# Tuning a minibinder against a bacterial pentapeptide repeat protein

The target is a bacterial pentapeptide repeat-containing protein, or possibly one domain of it, and the binder is a helical miniprotein of 81 residues.

Target sequence: MLRQEDVDSFNASRDSLDTTELTGGDYRGRDLRKMNARGLDFSNAYFRNCDLSGIDFRETNLEGASLMDAKVSGVYFPAELSADEIRLSLDHGTRLRYTQS

Starting binder sequence: SKERIKLTILAVESFRYFESAESAINFFKEVVKEFSGSKKAVKLAKEIIKLIKKVGLSLSPGHAKEINKLAKQLKKALRAQ

Predicted structure:
């Protein structure tokens, strides 16, 4: 996803995507607003300096992703991610770890 | 603050999960600056920085044991704040 039109194209064609193609991906510095993230596996992805504002990640795998300096206004995070983990990743670039029961 | 100390301890426990050695080093430099009133915390954070600069985040078992020991001591020093 390199541009805004790439997000629209991505959303239109995502049903044919091999979801393993997204894991560990380098998205640093990109504007990803309006991406439909439902059901996607973004584990271990790099979102440093991304604009993620408004994205709904509640049905997205974000384990191991890093969010350093990302814009997250209005983002819905998976319930498995504590506020402390999200804040730490935003502030210091730690990889997100899901809560364990 | 108590919230800041709690987050700092969580990050110390997570030193292997930083996205890069640079991110980890920058975090421990902030510990040195923010906790400058604790000679113990400053010394431990600087030792951790030195080890990360030397070997990165891909640690041999011996280096992992040494950093885990330093991290445990740093957490104790931070909790005493």
């Amino acid at each position: 996803m390199l541009r805004q039109e790439d997000v629209d194209s991505f959303n239109a064609s995502r049903d044919s995507l091999d979801t393993t193609e997204l894991t560990g991906g380098d998205y640093r510095g990109r504007d990803l607003r309006k991406m439909n993230a439902r059901g996607l596996d973004f584990s271990n992805a790099y979102f440093r300096n991304c604009d993620l504002s408004g994205i709904d990640f509640r049905e997205t795998n974000l384990e191991g992703a890093s969010l350093m300096d990302a814009k997250v206004s209005g983002v819905y995070f998976p319930a498995e991610l504590s506020a402390d983990e999200i804040r730490l990743s935003l502030d210091h670039g730690t990889r997100l770890r899901y809560t364990q029961s | 603050s108590k919230e800041r100390i709690k987050l700092t301890i969580l990050a110390v426990e997570s030193f292997r999960y930083f996205e890069s050695a640079e991110s980890a080093i920058n975090f421990f430099k902030e510990v040195v600056k923010e906790f400058s009133g604790s000679k113990k915390a400053v010394k431990l954070a600087k030792e951790i920085i030195k080890l990360i600069k030397k070997v990165g985040l891909s640690l041999s078992p011996g280096h992992a044991k040494e950093i885990n020991k330093l991290a445990k001591q740093l957490k104790k020093a931070l909790r005493a704040q």

The site combines a target helix, carrying Asp84, Arg87, Leu88 and His92, with nearby loops that include Arg48, Ser66 and the stretch from Gly93 to Arg97. The starting binder meets it with helix 1, the following loop and part of helix 2.

All structures and binding outcomes here are computed predictions, not measurements. Each mutant is built on, and compared with, the best design so far, called the reference.

## 1. Glu3→Asp

Glu3→Asp leaves computed binding about the same, so the starting design remains the reference. Glu3, in the binder's first helix, forms a salt bridge with target Arg87. Aspartate keeps the charge but is one carbon shorter and makes no lasting contact, which suggests that this bridge contributes little.

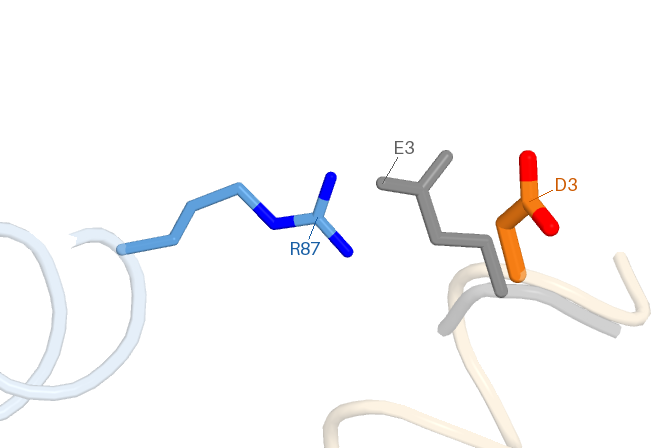
Glu3→Asp beside target Arg87, with the old side chain in gray, the new one in orange and the target in blue. The close-ups each come from a single predicted structure, whose polar contacts are dashed; only those that persist from model to model count as bonds in the text.

## 2. Phe18→Thr + Ser23→Asp

Phe18→Thr + Ser23→Asp is predicted to diminish binding and is dropped. In the reference, the binder's loop residue Phe18 rests against target His92 and Thr94, while Ser23 in helix 2 only grazes target Arg48, Met68 and His92. The mutant cannot be placed reliably on the target. Losing the broad aromatic ring is a plausible cause, though the new charge may also matter.

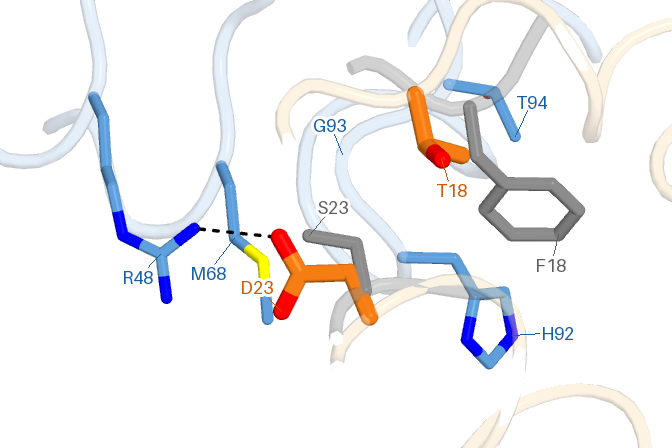
Phe18→Thr + Ser23→Asp with target Arg48, Met68, His92 and Thr94.

## 3. Phe18→Ile + Glu19→Lys

With Phe18→Ile + Glu19→Lys, computed binding goes down sharply, and the reference stands. Binder Glu19 normally forms a salt bridge with target Arg48, a hydrogen bond with Ser66 and a backbone-to-backbone hydrogen bond with Gly93. The mutant's position is uncertain, but lysine would bring a positive charge toward Arg48 just as isoleucine removes the neighboring ring.

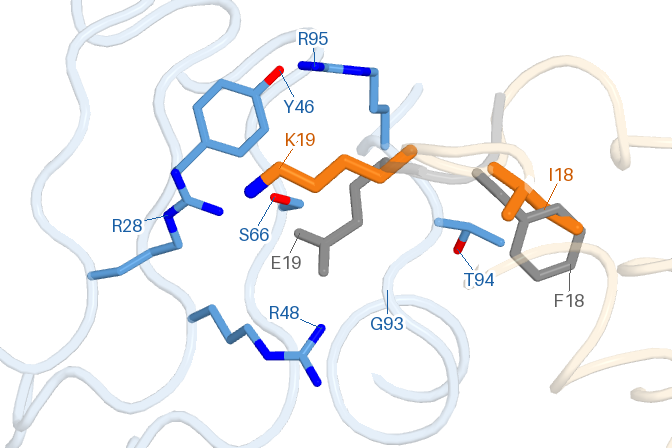
Phe18→Ile + Glu19→Lys laid onto the reference's pose, near target Arg48, Ser66, Gly93 and Thr94.

## 4. Glu19→Trp

Glu19→Trp alone brings a large predicted loss and is not kept. No dependable binding arrangement emerges, and here a single substitution is responsible. Tryptophan has no charge to pair with target Arg48, and its bulk probably fits poorly where glutamate lies against target Ser66 and Gly93.

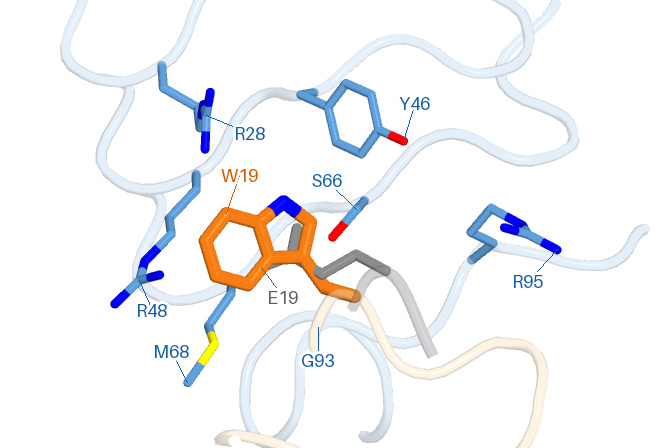
Glu19→Trp among target Tyr46, Arg48, Ser66 and Gly93.

## 5. Leu10→Asn + Glu30→His

The Leu10→Asn + Glu30→His mutant is expected to be a weaker binder, so it is set aside. Leu10 on binder helix 1 lies against target Asp84 and Leu88, whereas Glu30 on helix 2 hardly reaches target His92. The new contacts cannot be read with confidence. A polar asparagine is likely a poor partner for Leu88, although the two substitutions are not tested separately.

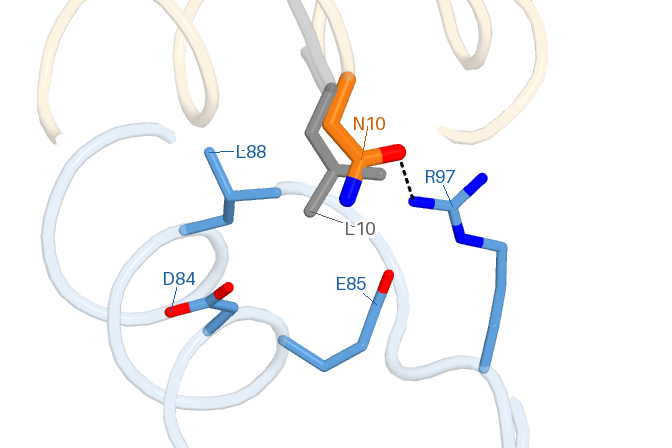
Leu10→Asn with target Asp84, Glu85, Leu88 and Arg97.

## 6. Lys6→Asp + Glu19→Tyr

Lys6→Asp + Glu19→Tyr is expected to hurt badly, and neither substitution is retained. Both original residues make salt bridges, binder Lys6 with target Asp84 and binder Glu19 with target Arg48. The mutant has no well-defined placement, perhaps because it sets one acid against another at the first site and removes the charge pairing at the second.

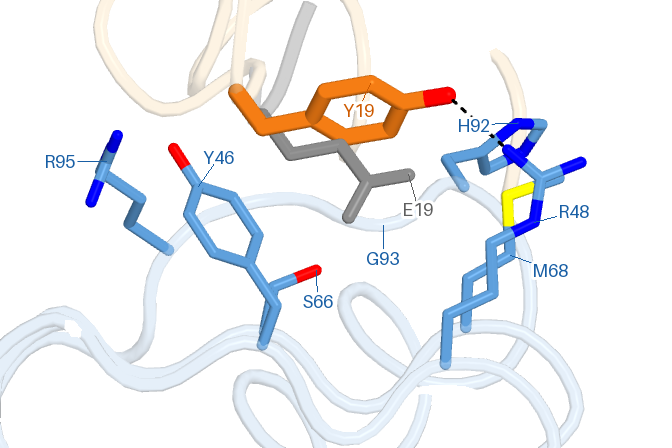
Glu19→Tyr near target Tyr46, Arg48, Ser66 and Gly93.

## 7. Ala71→Leu

Ala71→Leu gives a large predicted gain and becomes the new reference. Position 71 is in binder helix 4, and neither alanine nor leucine makes a persistent contact with the target, so contacts do not explain the result. One possibility is that the larger hydrophobic side chain improves the binder's own packing and steadies its binding face.

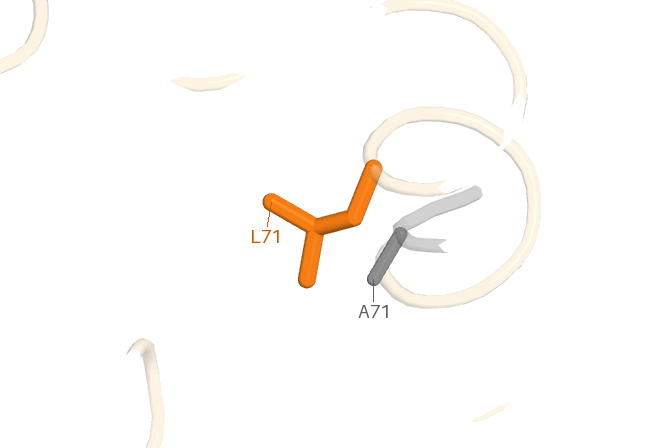
Ala71→Leu, with no target residue near enough to be drawn.

## 8. Tyr17→Arg + Glu30→Lys

Computed binding goes up with Tyr17→Arg + Glu30→Lys, and both join Leu71 in the reference. Like tyrosine, Arg17 at the end of helix 1 shares a backbone hydrogen bond with target Arg95 and leans on Arg97, now a like-charged neighbor. It adds a salt bridge to target Glu85 and a further hydrogen bond to the Arg95 backbone.

Lys30 trades glutamate's glancing contact with target His92 for a hydrogen bond to the backbone of target Asp91. Elsewhere, binder Ser14 loses its hydrogen bond to Arg97. The new polar contacts may outweigh that loss, but either substitution could be responsible.

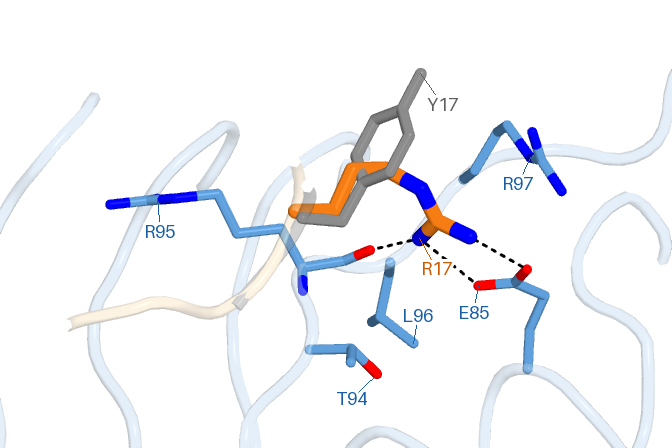
Tyr17→Arg with target Glu85, Arg95 and Arg97.

## 9. Lys6→Arg + Leu7→Phe

Lys6→Arg + Leu7→Phe is predicted to boost binding, and this mutant takes over as the reference. On helix 1, Arg6 preserves the salt bridge to target Asp84, despite sitting near the positive Arg87. Leu7 touches only target Leu88 in the outgoing reference, while Phe7 covers both Arg87 and Leu88. Binder Glu3 also pairs with Arg87 again and no longer sits close to Asp84. The wider aromatic surface may suit this target helix, though the gain belongs to the pair.

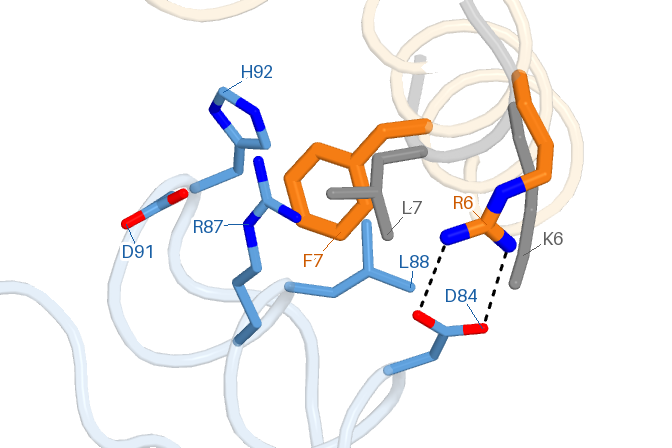
Lys6→Arg + Leu7→Phe facing target Asp84, Arg87 and Leu88.

## 10. Arg17→Asp + Glu19→Gln

Arg17→Asp + Glu19→Gln produces a large predicted loss and is discarded. Asp17 keeps the backbone bond to target Arg95 and forms a salt bridge with Arg97 in place of the one to Glu85. Gln19 still touches target Tyr46 and hydrogen-bonds to Ser66, but loses the Arg48 bridge and the Gly93 backbone bond. Glutamine is nearly glutamate's shape, so the charge at position 19 seems important, although Asp17 may share the blame.

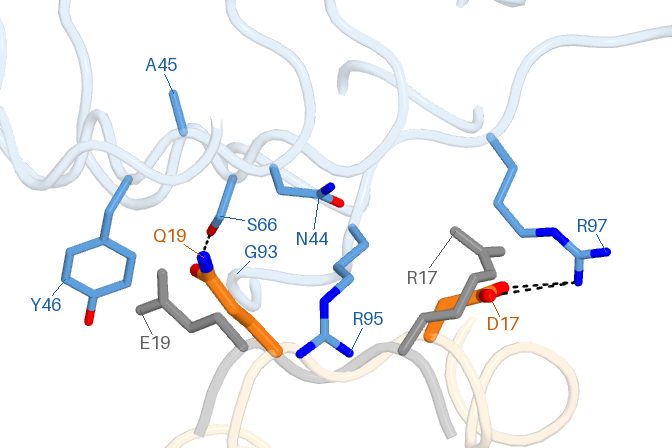
Arg17→Asp + Glu19→Gln with target Tyr46, Ser66, Gly93, Arg95 and Arg97.

## 11. Phe18→Asp + Glu19→Tyr

Phe18→Asp + Glu19→Tyr is expected to make a much weaker binder, leaving the reference unchanged. The prediction does not settle on a trustworthy complex. The loop gives up both the ring that meets target His92 and Thr94 and the acid that meets Arg48, and an acid one position earlier apparently cannot compensate.

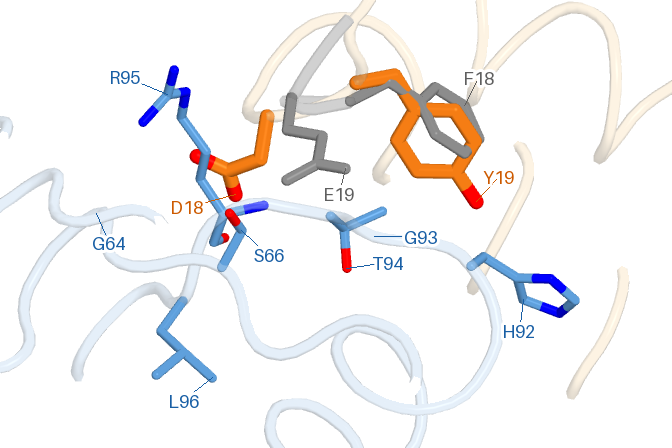
Phe18→Asp + Glu19→Tyr overlaid on the reference's pose, beside target Ser66, His92, Gly93 and Thr94.

## 12. Ala11→Leu

Computed binding goes down with Ala11→Leu, so alanine stays. From helix 1, Ala11 just brushes target Leu88 and His92. Leucine presses against both, and binder Phe7 gains contact with target Asp84. However, binder Glu3 loses its bridge to target Arg87, Leu10 its contact with Asp84, and Phe18 its contact with His92. The extra bulk seems to push its neighbors out of place.

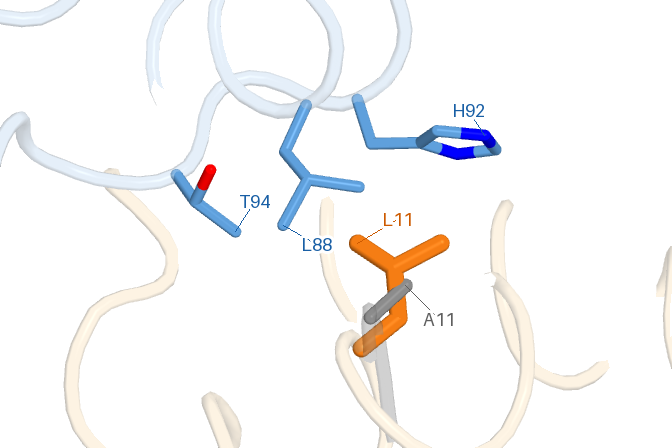
Ala11→Leu next to target Leu88, His92 and Thr94.

## 13. Arg17→Tyr + Lys40→Glu

Predicted binding holds about level with Arg17→Tyr + Lys40→Glu, and the reference is retained. Tyr17 gives up the bridge to target Glu85 but keeps the backbone pairing with Arg95 and the contact with Arg97, to which binder Ser14 hydrogen-bonds again. Position 40, in helix 3, has no stable target contact either way. Arginine and tyrosine thus look comparable at 17, hinting that Lys30 matters more in mutant 8.

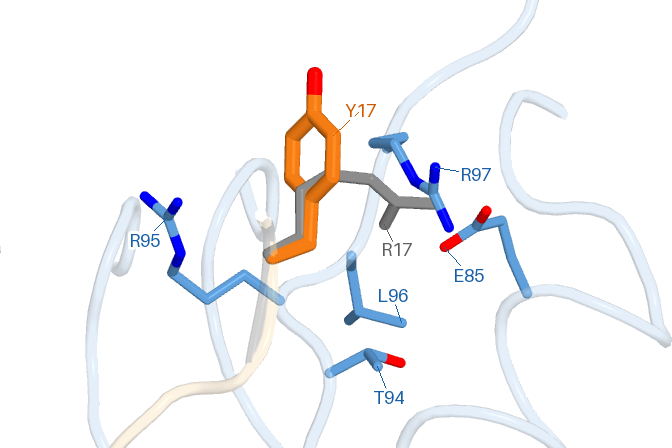
Arg17→Tyr with target Glu85, Arg95 and Arg97.

## 14. Phe27→Tyr + Lys30→Arg

Phe27→Tyr + Lys30→Arg is expected to hurt and is not carried forward. On helix 2, either ring at position 27 sits against target His92. Arg30 also settles on His92, giving up lysine's hydrogen bond to the target Asp91 backbone. Binder Leu10 loses touch with target Leu88, as does binder Glu19 with target Tyr46, so even these conservative substitutions may shift the wider interface.

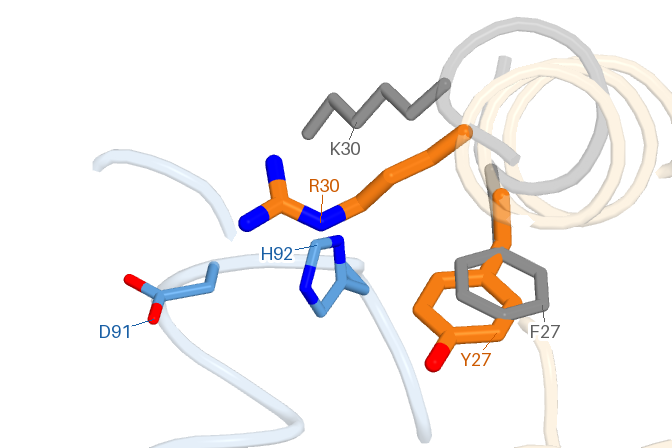
Phe27→Tyr + Lys30→Arg beside target Asp91 and His92.

## 15. Ala11→Ser + Phe18→Gln

Ala11→Ser + Phe18→Gln is predicted to diminish binding greatly, and the reference holds. Ser11 gains a hydrogen bond to target His92, while Gln18 touches His92 but no longer Thr94. Binder Phe7 and Arg17 pick up contacts with target Asp91 and Thr94, respectively, yet the hydrogen bonds from binder Glu19 and Lys30 to the target backbone disappear. The Phe18 ring may help position the loop, which would fit the other mutants that replace it.

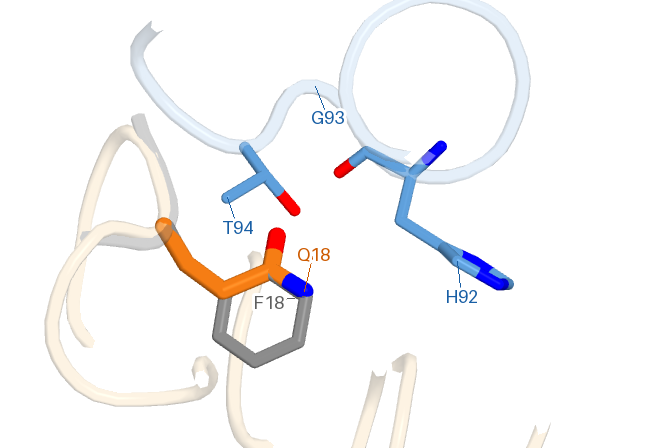
Phe18→Gln with target His92, Gly93 and Thr94.

## 16. Phe7→Glu + Leu10→Pro

For Phe7→Glu + Leu10→Pro, computed binding falls steeply, and the pair is dropped. The reference's Phe7 and Leu10 together cover target Asp84, Arg87 and Leu88, while the mutant's placement is unresolved. Glutamate puts a charge where a nonpolar ring meets Leu88, and proline, lacking a backbone NH, probably distorts helix 1.

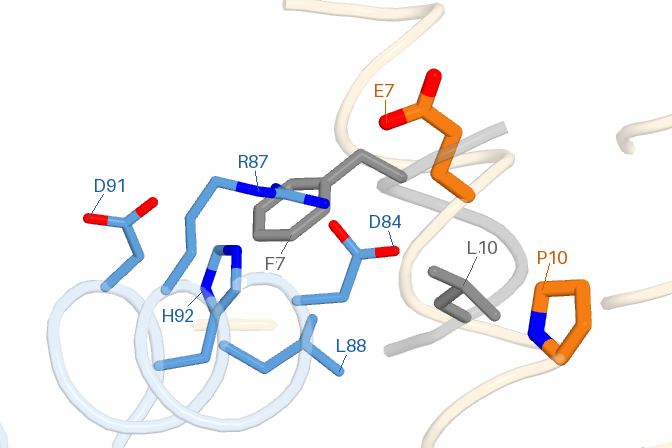
Phe7→Glu + Leu10→Pro near target Asp84, Arg87 and Leu88.

## 17. Arg6→His + Phe7→Ile

Arg6→His + Phe7→Ile gives a predicted loss and is not adopted. Histidine, shorter and mostly uncharged, only skims target Asp84 where arginine makes a salt bridge. Ile7 still meets target Arg87 but no longer Leu88. Either missing interaction could account for the decline.

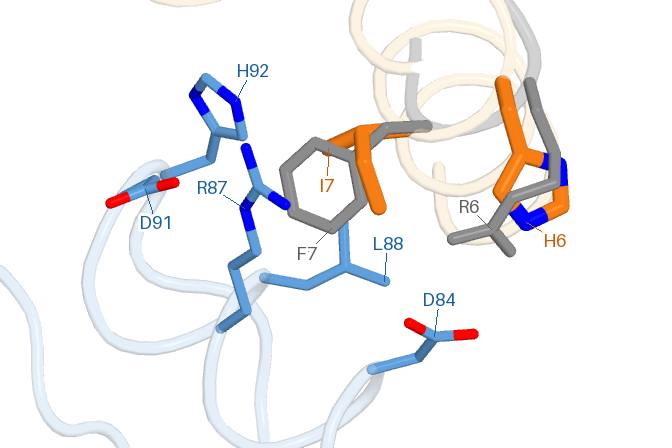
Arg6→His + Phe7→Ile facing target Asp84, Arg87 and Leu88.

## What this target wants from a binder

The best design is mutant 9, which carries Lys6→Arg + Leu7→Phe + Tyr17→Arg + Glu30→Lys + Ala71→Leu. It is expected to be a much stronger binder than the start, and its interface is predicted with confidence.

Final binder sequence: SKERIRFTILAVESFRRFESAESAINFFKKVVKEFSGSKKAVKLAKEIIKLIKKVGLSLSPGHAKEINKLLKQLKKALRAQ

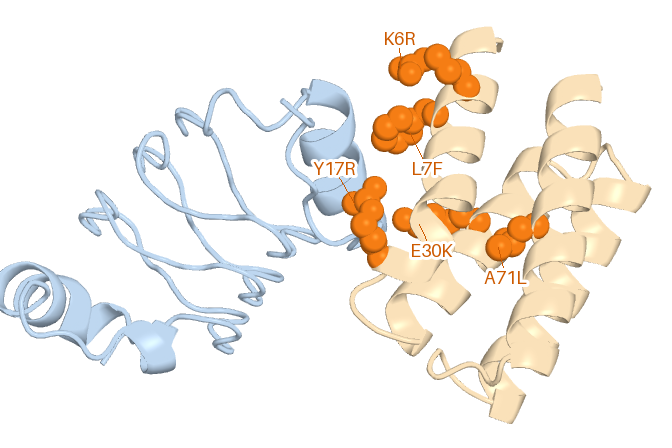
The final complex, with the target in pale blue, the binder in pale orange and side chains that differ from the start as orange spheres.

Most clearly, the predictions favor glutamate at binder position 19, facing target Arg48, Ser66 and Gly93. Every mutant replacing it suffers a large predicted loss. They also favor phenylalanine at 18, against target His92 and Thr94, although that residue is never changed alone.

Along the target helix, the favored binder offers a long positive side chain at 6 for Asp84 and hydrophobic ones at 7 and 10 around Leu88. Binder Phe27 meets target His92, and Lys30 reaches the Asp91 backbone. These preferences all come from paired substitutions. Position 17 appears to accept arginine or tyrosine, both of which keep the backbone bond to target Arg95, and the salt bridge from position 3 looks dispensable in the starting design. Outside the interface, leucine is strongly favored over alanine at 71.

The predictions argue against removing the negative charge at 19, putting polar residues at 7, 10 or 18, placing proline within helix 1, or crowding position 11, where a small alanine does better than a leucine that touches more of the target.